# Substitutions in a minibinder against a DUF4625 domain-containing protein

The target was a DUF4625 domain-containing protein from Bacteroidales.

Target sequence: MLVSCDKDEKADVTKPEIKLNAPKEGAVLKIGDKHGVHFDMDLSDDVMLKSYLIEIHSNFDNHTHTKSGDGTVAFSFKKSYDVSGKKNAHIHHHDIQIPENATPGKYHLMVYCTDAAGNEQRIPERNIVLSKDAPDHDGHHHEH

Starting binder sequence: QPKISLEDLLERIRNLFENAEYDFQNYRAYAEKQALRRLQQQGQSEEEAEEEAEEEEEEYYNYLLSQLLQDIAEEIRRFLAQQ

Here is the predicted structure of the unmutated complex.
Amino acid sequence: MLVSCDKDEKADVTKPEIKLNAPKEGAVLKIGDKHGVHFDMDLSDDVMLKSYLIEIHSNFDNHTHTKSGDGTVAFSFKKSYDVSGKKNAHIHHHDIQIPENATPGKYHLMVYCTDAAGNEQRIPERNIVLSKDAPDHDGHHHEH
Amino acid sequence: QPKISLEDLLERIRNLFENAEYDFQNYRAYAEKQALRRLQQQGQSEEEAEEEAEEEEEEYYNYLLSQLLQDIAEEIRRFLAQQ
């Protein structure tokens, strides 16, 4: 007996794949780091990629830090990037800049990827922390 | 994706180690200050704050090490698939 083979005459219905390499789960990112956030990710689609979206928003415990009296502002980020014309893309950039006035604390980083057929993949929310307490490279001798 | 040389593979692996160390140093600094701040607000000693931070740091170190080994294996696998 043959296993049934689906003849799919529809457009590509398979979602793209996302592997977010950096930031890692639980990563502590330095507020005001002039080099930006190390972002590293692999994207693939069996037909054709189109775009990806990075979104960051606060995840503070029962508090809002928007318009906080300490002079900080809850950081938010939302930007789409073009990867059209590729089946595979290795993404490496430092485009995310955390300004010095960002409210320290817990944040979520989300990534969505859309293929040329309109299928969308997202990763589970990645937990990150924004902190002024990260070392500012006192023992760091590398120049980038 | 373009084929990479053995030298390129070794450079990518070195970068994985450097990034893991950077991630750990950031986490360690944050964890130590957060633990100390919480314990000082509760009247705890500096020694207790250091112990708590060390436990958090060890857990995260093990996580990063697991991730690093997986990332290295994947880089090697990709390189070998190009052969």

All structures and binding effects described here were predicted by computation, not measured.

1. When Y60L was modeled in helix 2 of the binder, it came out far behind the starting design, which remained the reference. The tyrosine had hydrogen-bonded to the backbone of target E25 and A27 and rested against G26 between them. With leucine, the binder could not be placed on the target with confidence. A tyrosine hydroxyl can both donate and accept hydrogen bonds, so the exposed backbone of this loop probably needed a polar partner that leucine could not supply.

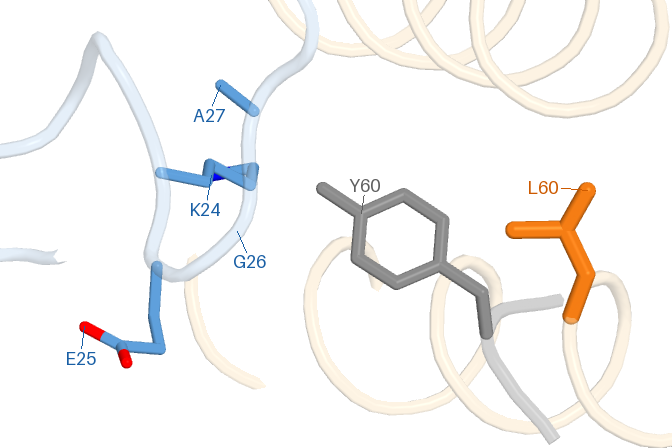
Y60L beside target K24, E25, G26 and A27, with the old side chain in gray, the new one in orange and target residues in blue. In every panel, a dashed line is a polar contact in that particular model; the discussion ignores those that don't recur across predictions.

2. The substitution Y63K greatly weakened the predicted interaction. Binder Y63, a helical turn from Y60, had lain against target E25 and hydrogen-bonded to its backbone. Lysine found no lasting partner, despite carrying a charge opposite to the glutamate's. Binder Y60 also lost its hold on target E25 and G26, and binder Y30 left target S131. The ring may have helped seat the loop against its neighbors in a way that a flexible, charged chain could not.

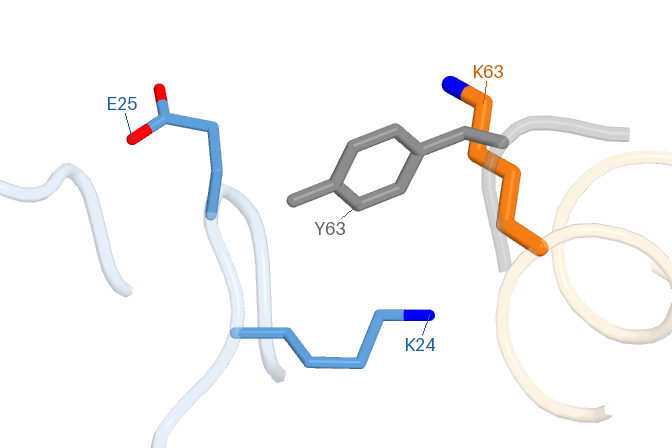
Y63K beside target K24 and E25.

3. After Y27A, in helix 1, the computed affinity was much lower. The tyrosine had packed against V28 in a strand of the target, whereas alanine made no persistent contact, and the binder adopted a different pose. A methyl group was probably too short to cover the valine and keep the helix in its original position.

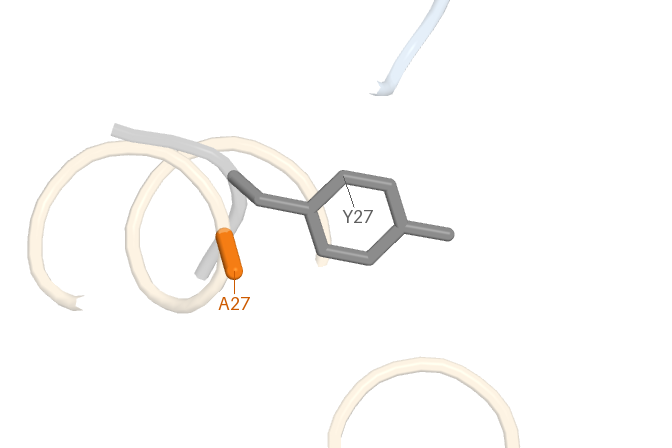
Y27A, with the earlier binder laid onto the new pose and no target residue near enough to draw.

4. The predicted effect of D71Q on target engagement was a large reduction. In helix 2, the aspartate had formed salt bridges with target K19 and K24, linking a strand residue to a loop residue. The glutamine variant yielded no reliable pose. An amide can still form hydrogen bonds but carries no charge, which suggested that a negative charge between these lysines mattered, although the added length may also have been unfavorable.

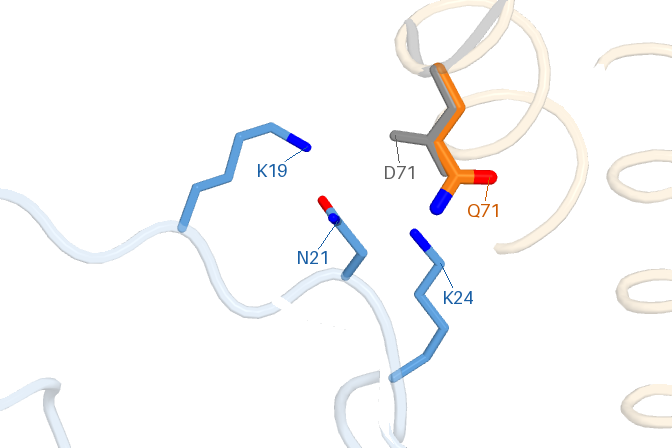
D71Q, with the variant laid onto the earlier design's pose, beside target K19, N21 and K24.

5. When Y63T was modeled, the complex was strongly destabilized. Threonine kept a hydroxyl group but reproduced neither the tyrosine's packing against target E25 nor its backbone hydrogen bond. Binder Y60 lost its bonds to target E25 and A27, and binder N26 parted from target A134. Taken with Y63K, this suggested that the position needed the reach and flat surface of the ring, partly to support Y60.

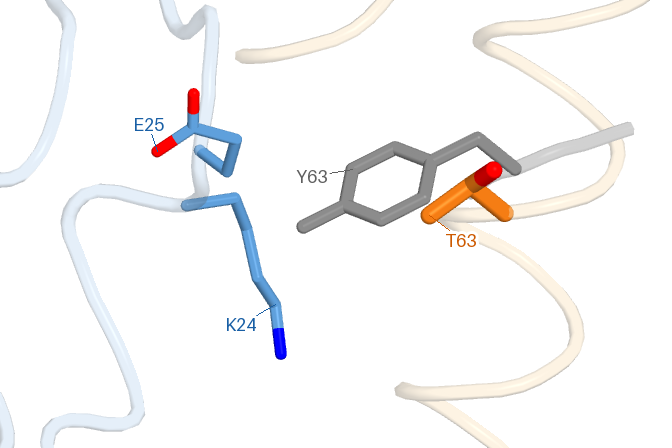
Y63T beside target K24 and E25.

6. The L64G variant came out far behind the reference in the predictions. Leucine in helix 2 had packed against target K24, which glycine only grazed. The pose shifted, bringing binder Y63 against K24 and letting binder E75 and R78 hydrogen-bond to target H90. These gains came with the loss of the bond from binder Y60 to target E25 and of packing against target S131 and A134. Glycine probably removed a fitted surface for the lysine's hydrocarbon stem, and it may also have loosened the helix.

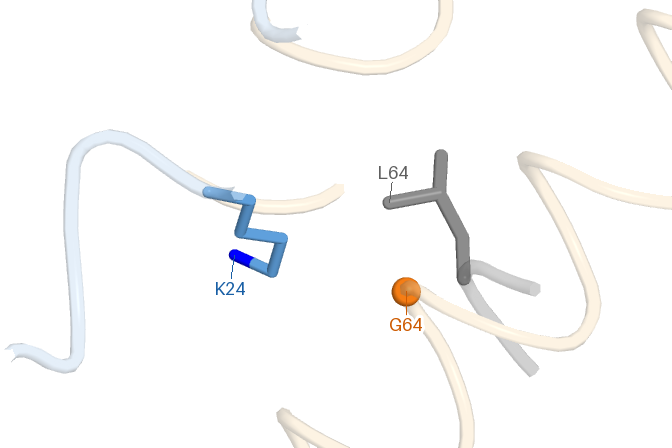
L64G beside target K24.

7. The substitution E74Q left the predicted strength of the interaction about the same and was not kept. The helix 2 glutamate had leaned on target K19 without a salt bridge. Glutamine hydrogen-bonded to target K19 and D42 in a shifted pose. The position thus accepted either acid or amide, and the new bonds brought no evident gain, perhaps because exposed polar groups are already well served by water.

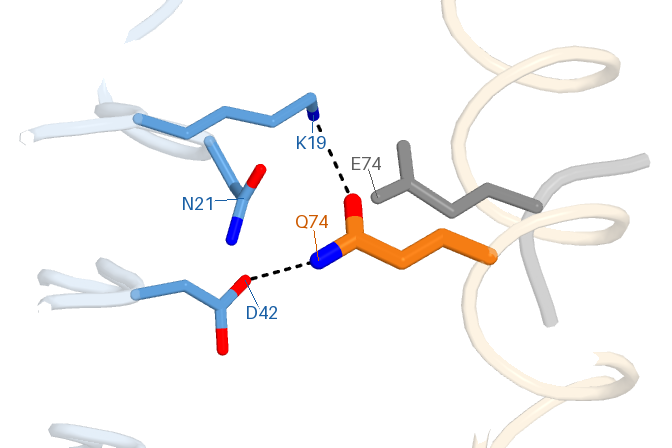
E74Q beside target K19, N21 and D42.

8. After R14A, the expected affinity was essentially unchanged, and the reference stood. Neither arginine nor alanine at this helix 1 position touched the target consistently. Binder Y30 lost its packing against target S131, apparently at little cost.

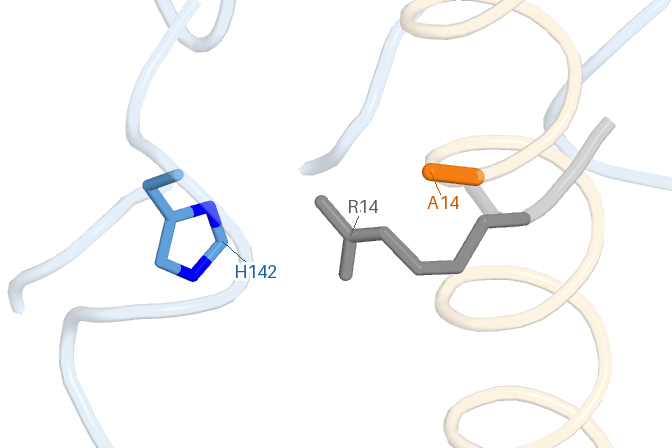
R14A beside target H142.

9. The effect of L64Y on modeled engagement was a steep decline. Tyrosine still lay against target K24, as leucine had, but binder Y60 lost its hydrogen bonds to the backbone of target E25 and A27 and its packing against G26. The larger side chain may have crowded the loop away from Y60. Since glycine had also fared badly, position 64 seemed to suit a nonpolar side chain of intermediate size.

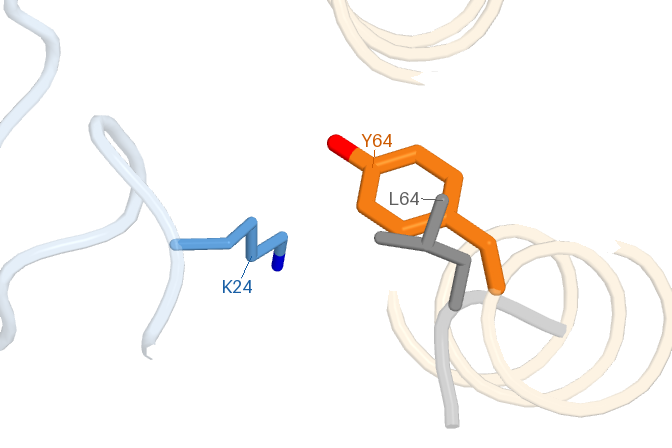
L64Y beside target K24.

10. When K33L was modeled, the complex was much less stable. The helix 1 lysine had rested against D133 in a target loop, whereas leucine held no regular contact. The pose shifted, and binder N26 drew away from target A134. Although the lysine had formed no salt bridge, its positive charge probably suited the surroundings of the aspartate better than a branched hydrocarbon did.

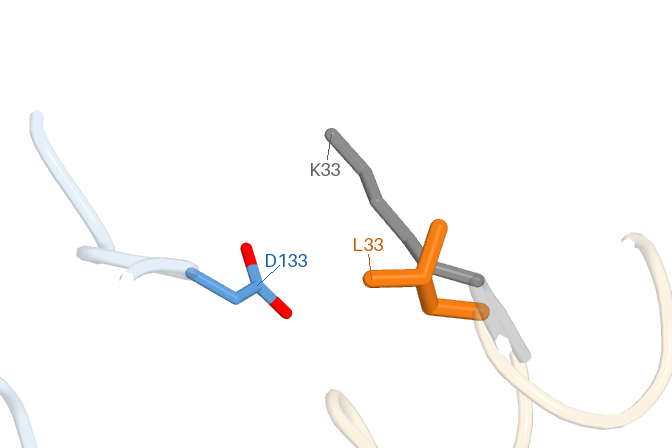
K33L beside target D133.

11. The N26A variant came out ahead in predicted binding and became the reference. Asparagine in helix 1 had hydrogen-bonded to the backbone of target V28 and packed against V28 and A134, and alanine retained only the packing against V28. Nearby, binder Y22 gave up its hydrogen bond to target D33, settled against target P135 and bonded to its backbone, while binder Y30 left target S131. A small, nonpolar, helix-favoring residue may have fitted better beside the valine and allowed Y22 to rearrange.

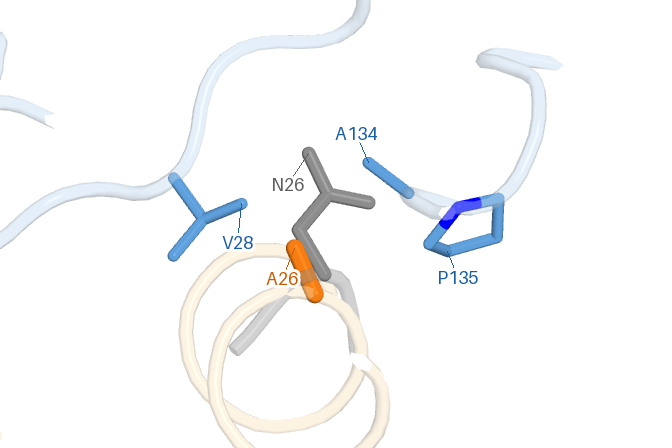
N26A beside target V28, A134 and P135.

12. Added to N26A, the substitution E75Q strengthened the predicted interaction, and the design carrying both became the reference. The helix 2 glutamate had lacked a stable partner, but glutamine hydrogen-bonded to target D42, which lost its salt bridge to binder R78. Along helix 1, binder R12 came against target H90, binder N15 met target H92, and binder N19 gained a hydrogen bond to target H38. Replacing an acid with a neutral donor plausibly relieved repulsion from D42 and let the binder settle onto the target's strands.

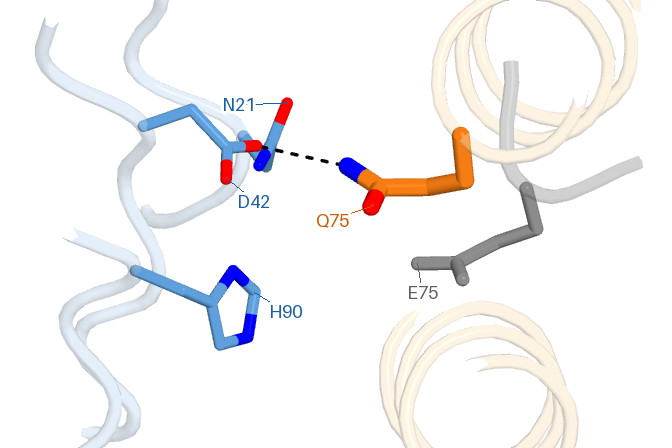
E75Q beside target N21, D42 and H90.

13. After E56Q, the computed affinity was about that of the new reference, and the substitution was set aside. Neither side chain at this helix 2 position engaged the target steadily, though binder Y63 lost its packing against target E25. The acid-to-amide exchange that helped at position 75 did little here, presumably because no target partner lay within reach.

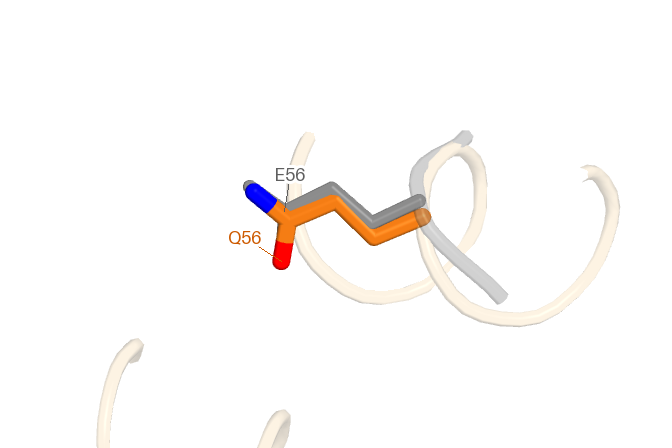
E56Q, with no target residue near enough to draw.

14. The effect of Y27A, now made alongside N26A and E75Q, was again a large fall in predicted engagement. Alanine scarcely reached target V28, against which the ring had packed. Binder L16 and N19 gained contact with target N21 and A22, respectively, but binder Y60 lost its backbone bonds to target E25 and A27, and binder Q67 lost a hydrogen bond to target K24. The similar outcome in both backgrounds suggested that this helix 1 ring helped position helix 2 as well.

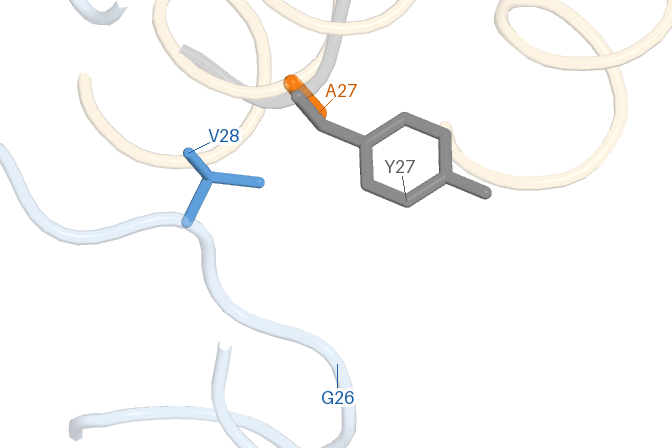
Y27A beside target G26 and V28.

15. When F24H was modeled, the stability of the complex was little affected, and phenylalanine was retained. Neither ring at this helix 1 position made lasting contact with the target, which probably explained why the more polar histidine was tolerated.

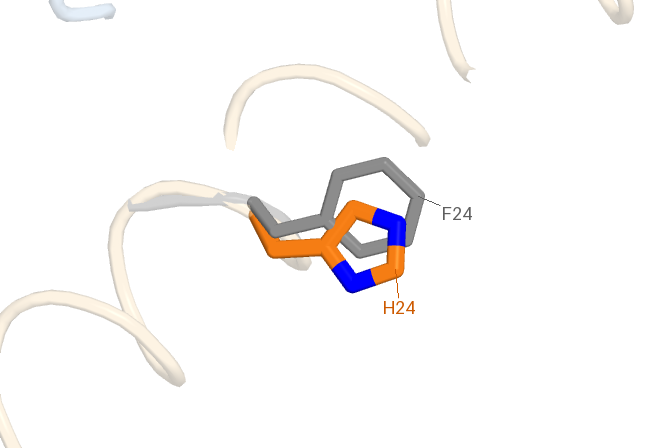
F24H, with no target residue near enough to draw.

16. The N15L variant came out roughly level with the reference in predicted binding and was not adopted. Leucine in helix 1 lay against target H92 as asparagine had, while binder Q67 lost its hydrogen bond to target K24. The histidine appeared to accept either a polar or a nonpolar neighbor of this size.

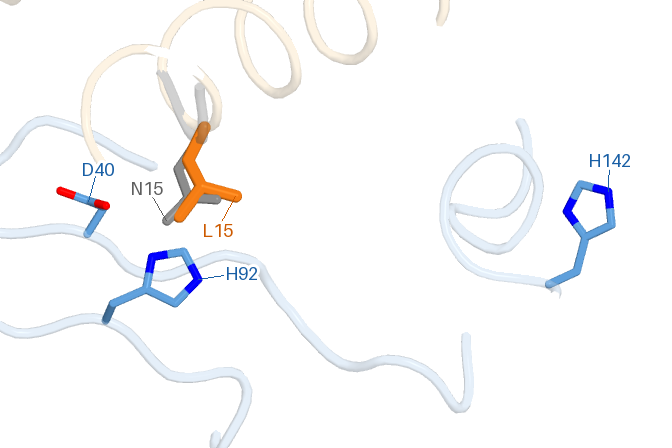
N15L beside target D40, H92 and H142.

17. The substitution S5T left the modeled interaction about as strong as before, so serine stayed. Neither residue, in a loop near the binder's amino terminus, had a regular target partner. Binder Y63 nevertheless lost its packing and backbone hydrogen bond at target E25, a distant change that the local contacts did not explain. Its small cost hinted that Y63K and Y63T had done their harm through more than the loss of those contacts.

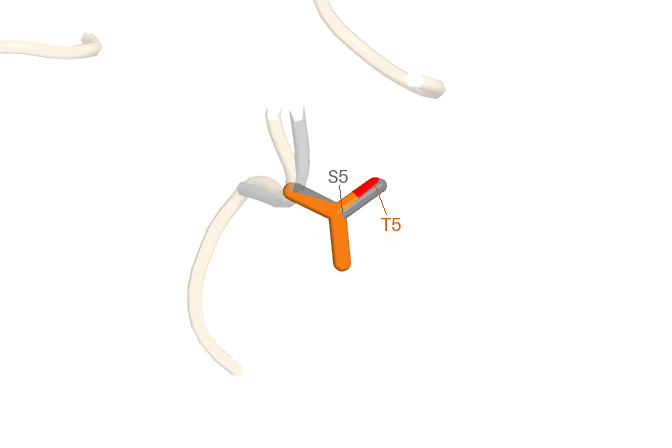
S5T, with no target residue near enough to draw.

18. After E18Q, the predicted affinity was about the same, and the reference was kept. Neither glutamate nor glutamine at this helix 1 position held on to the target, so its charge seemed to matter little to recognition.

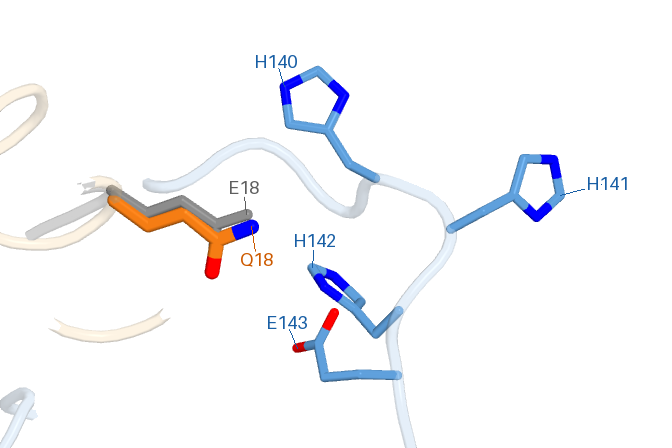
E18Q beside target H140, H141, H142 and E143.

The best design overall was variant 12, which carried N26A and E75Q. It was predicted to bind better than the starting design, and its interface was modeled with confidence.

Final binder sequence: QPKISLEDLLERIRNLFENAEYDFQAYRAYAEKQALRRLQQQGQSEEEAEEEAEEEEEEYYNYLLSQLLQDIAEQIRRFLAQQ

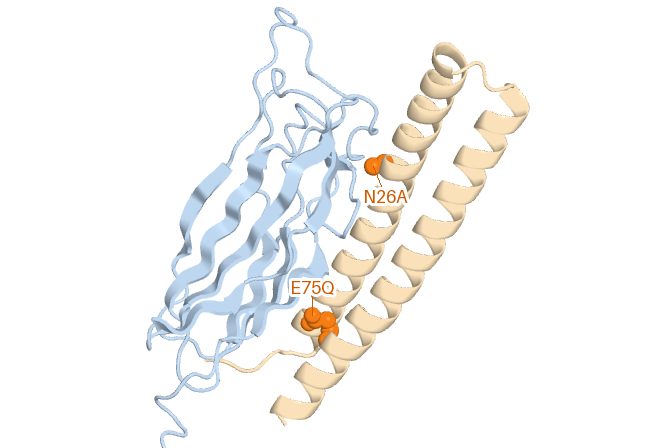
The whole final complex, with the target in pale blue, the binder in pale orange and the side chains of N26A and E75Q as orange spheres.

The predictions favored a binder that held the target loop from K24 to A27 with helix 2. This called for tyrosine at binder position 60 to hydrogen-bond to the loop backbone, tyrosine at 63 beside it, a leucine-sized side chain at 64 against target K24, and aspartate at 71 between target K19 and K24. On helix 1, the favored residues were tyrosine at 27 and a small alanine at 26 against target V28, with lysine at 33 beside target D133. At binder position 75, a neutral amide suited target D42 better than an acid did.

The predictions disfavored replacing those tyrosines with the nonaromatic residues tried, making position 64 much smaller or larger, and exchanging the charged residues at 33 and 71 for leucine and glutamine, respectively. Loss of the bond from binder Y60 to the backbone of target E25 repeatedly accompanied large setbacks, even when the substitution lay elsewhere. Binder positions 5, 14, 15, 18, 24, 56 and 74 each tolerated the one substitution tried there, without a predicted gain.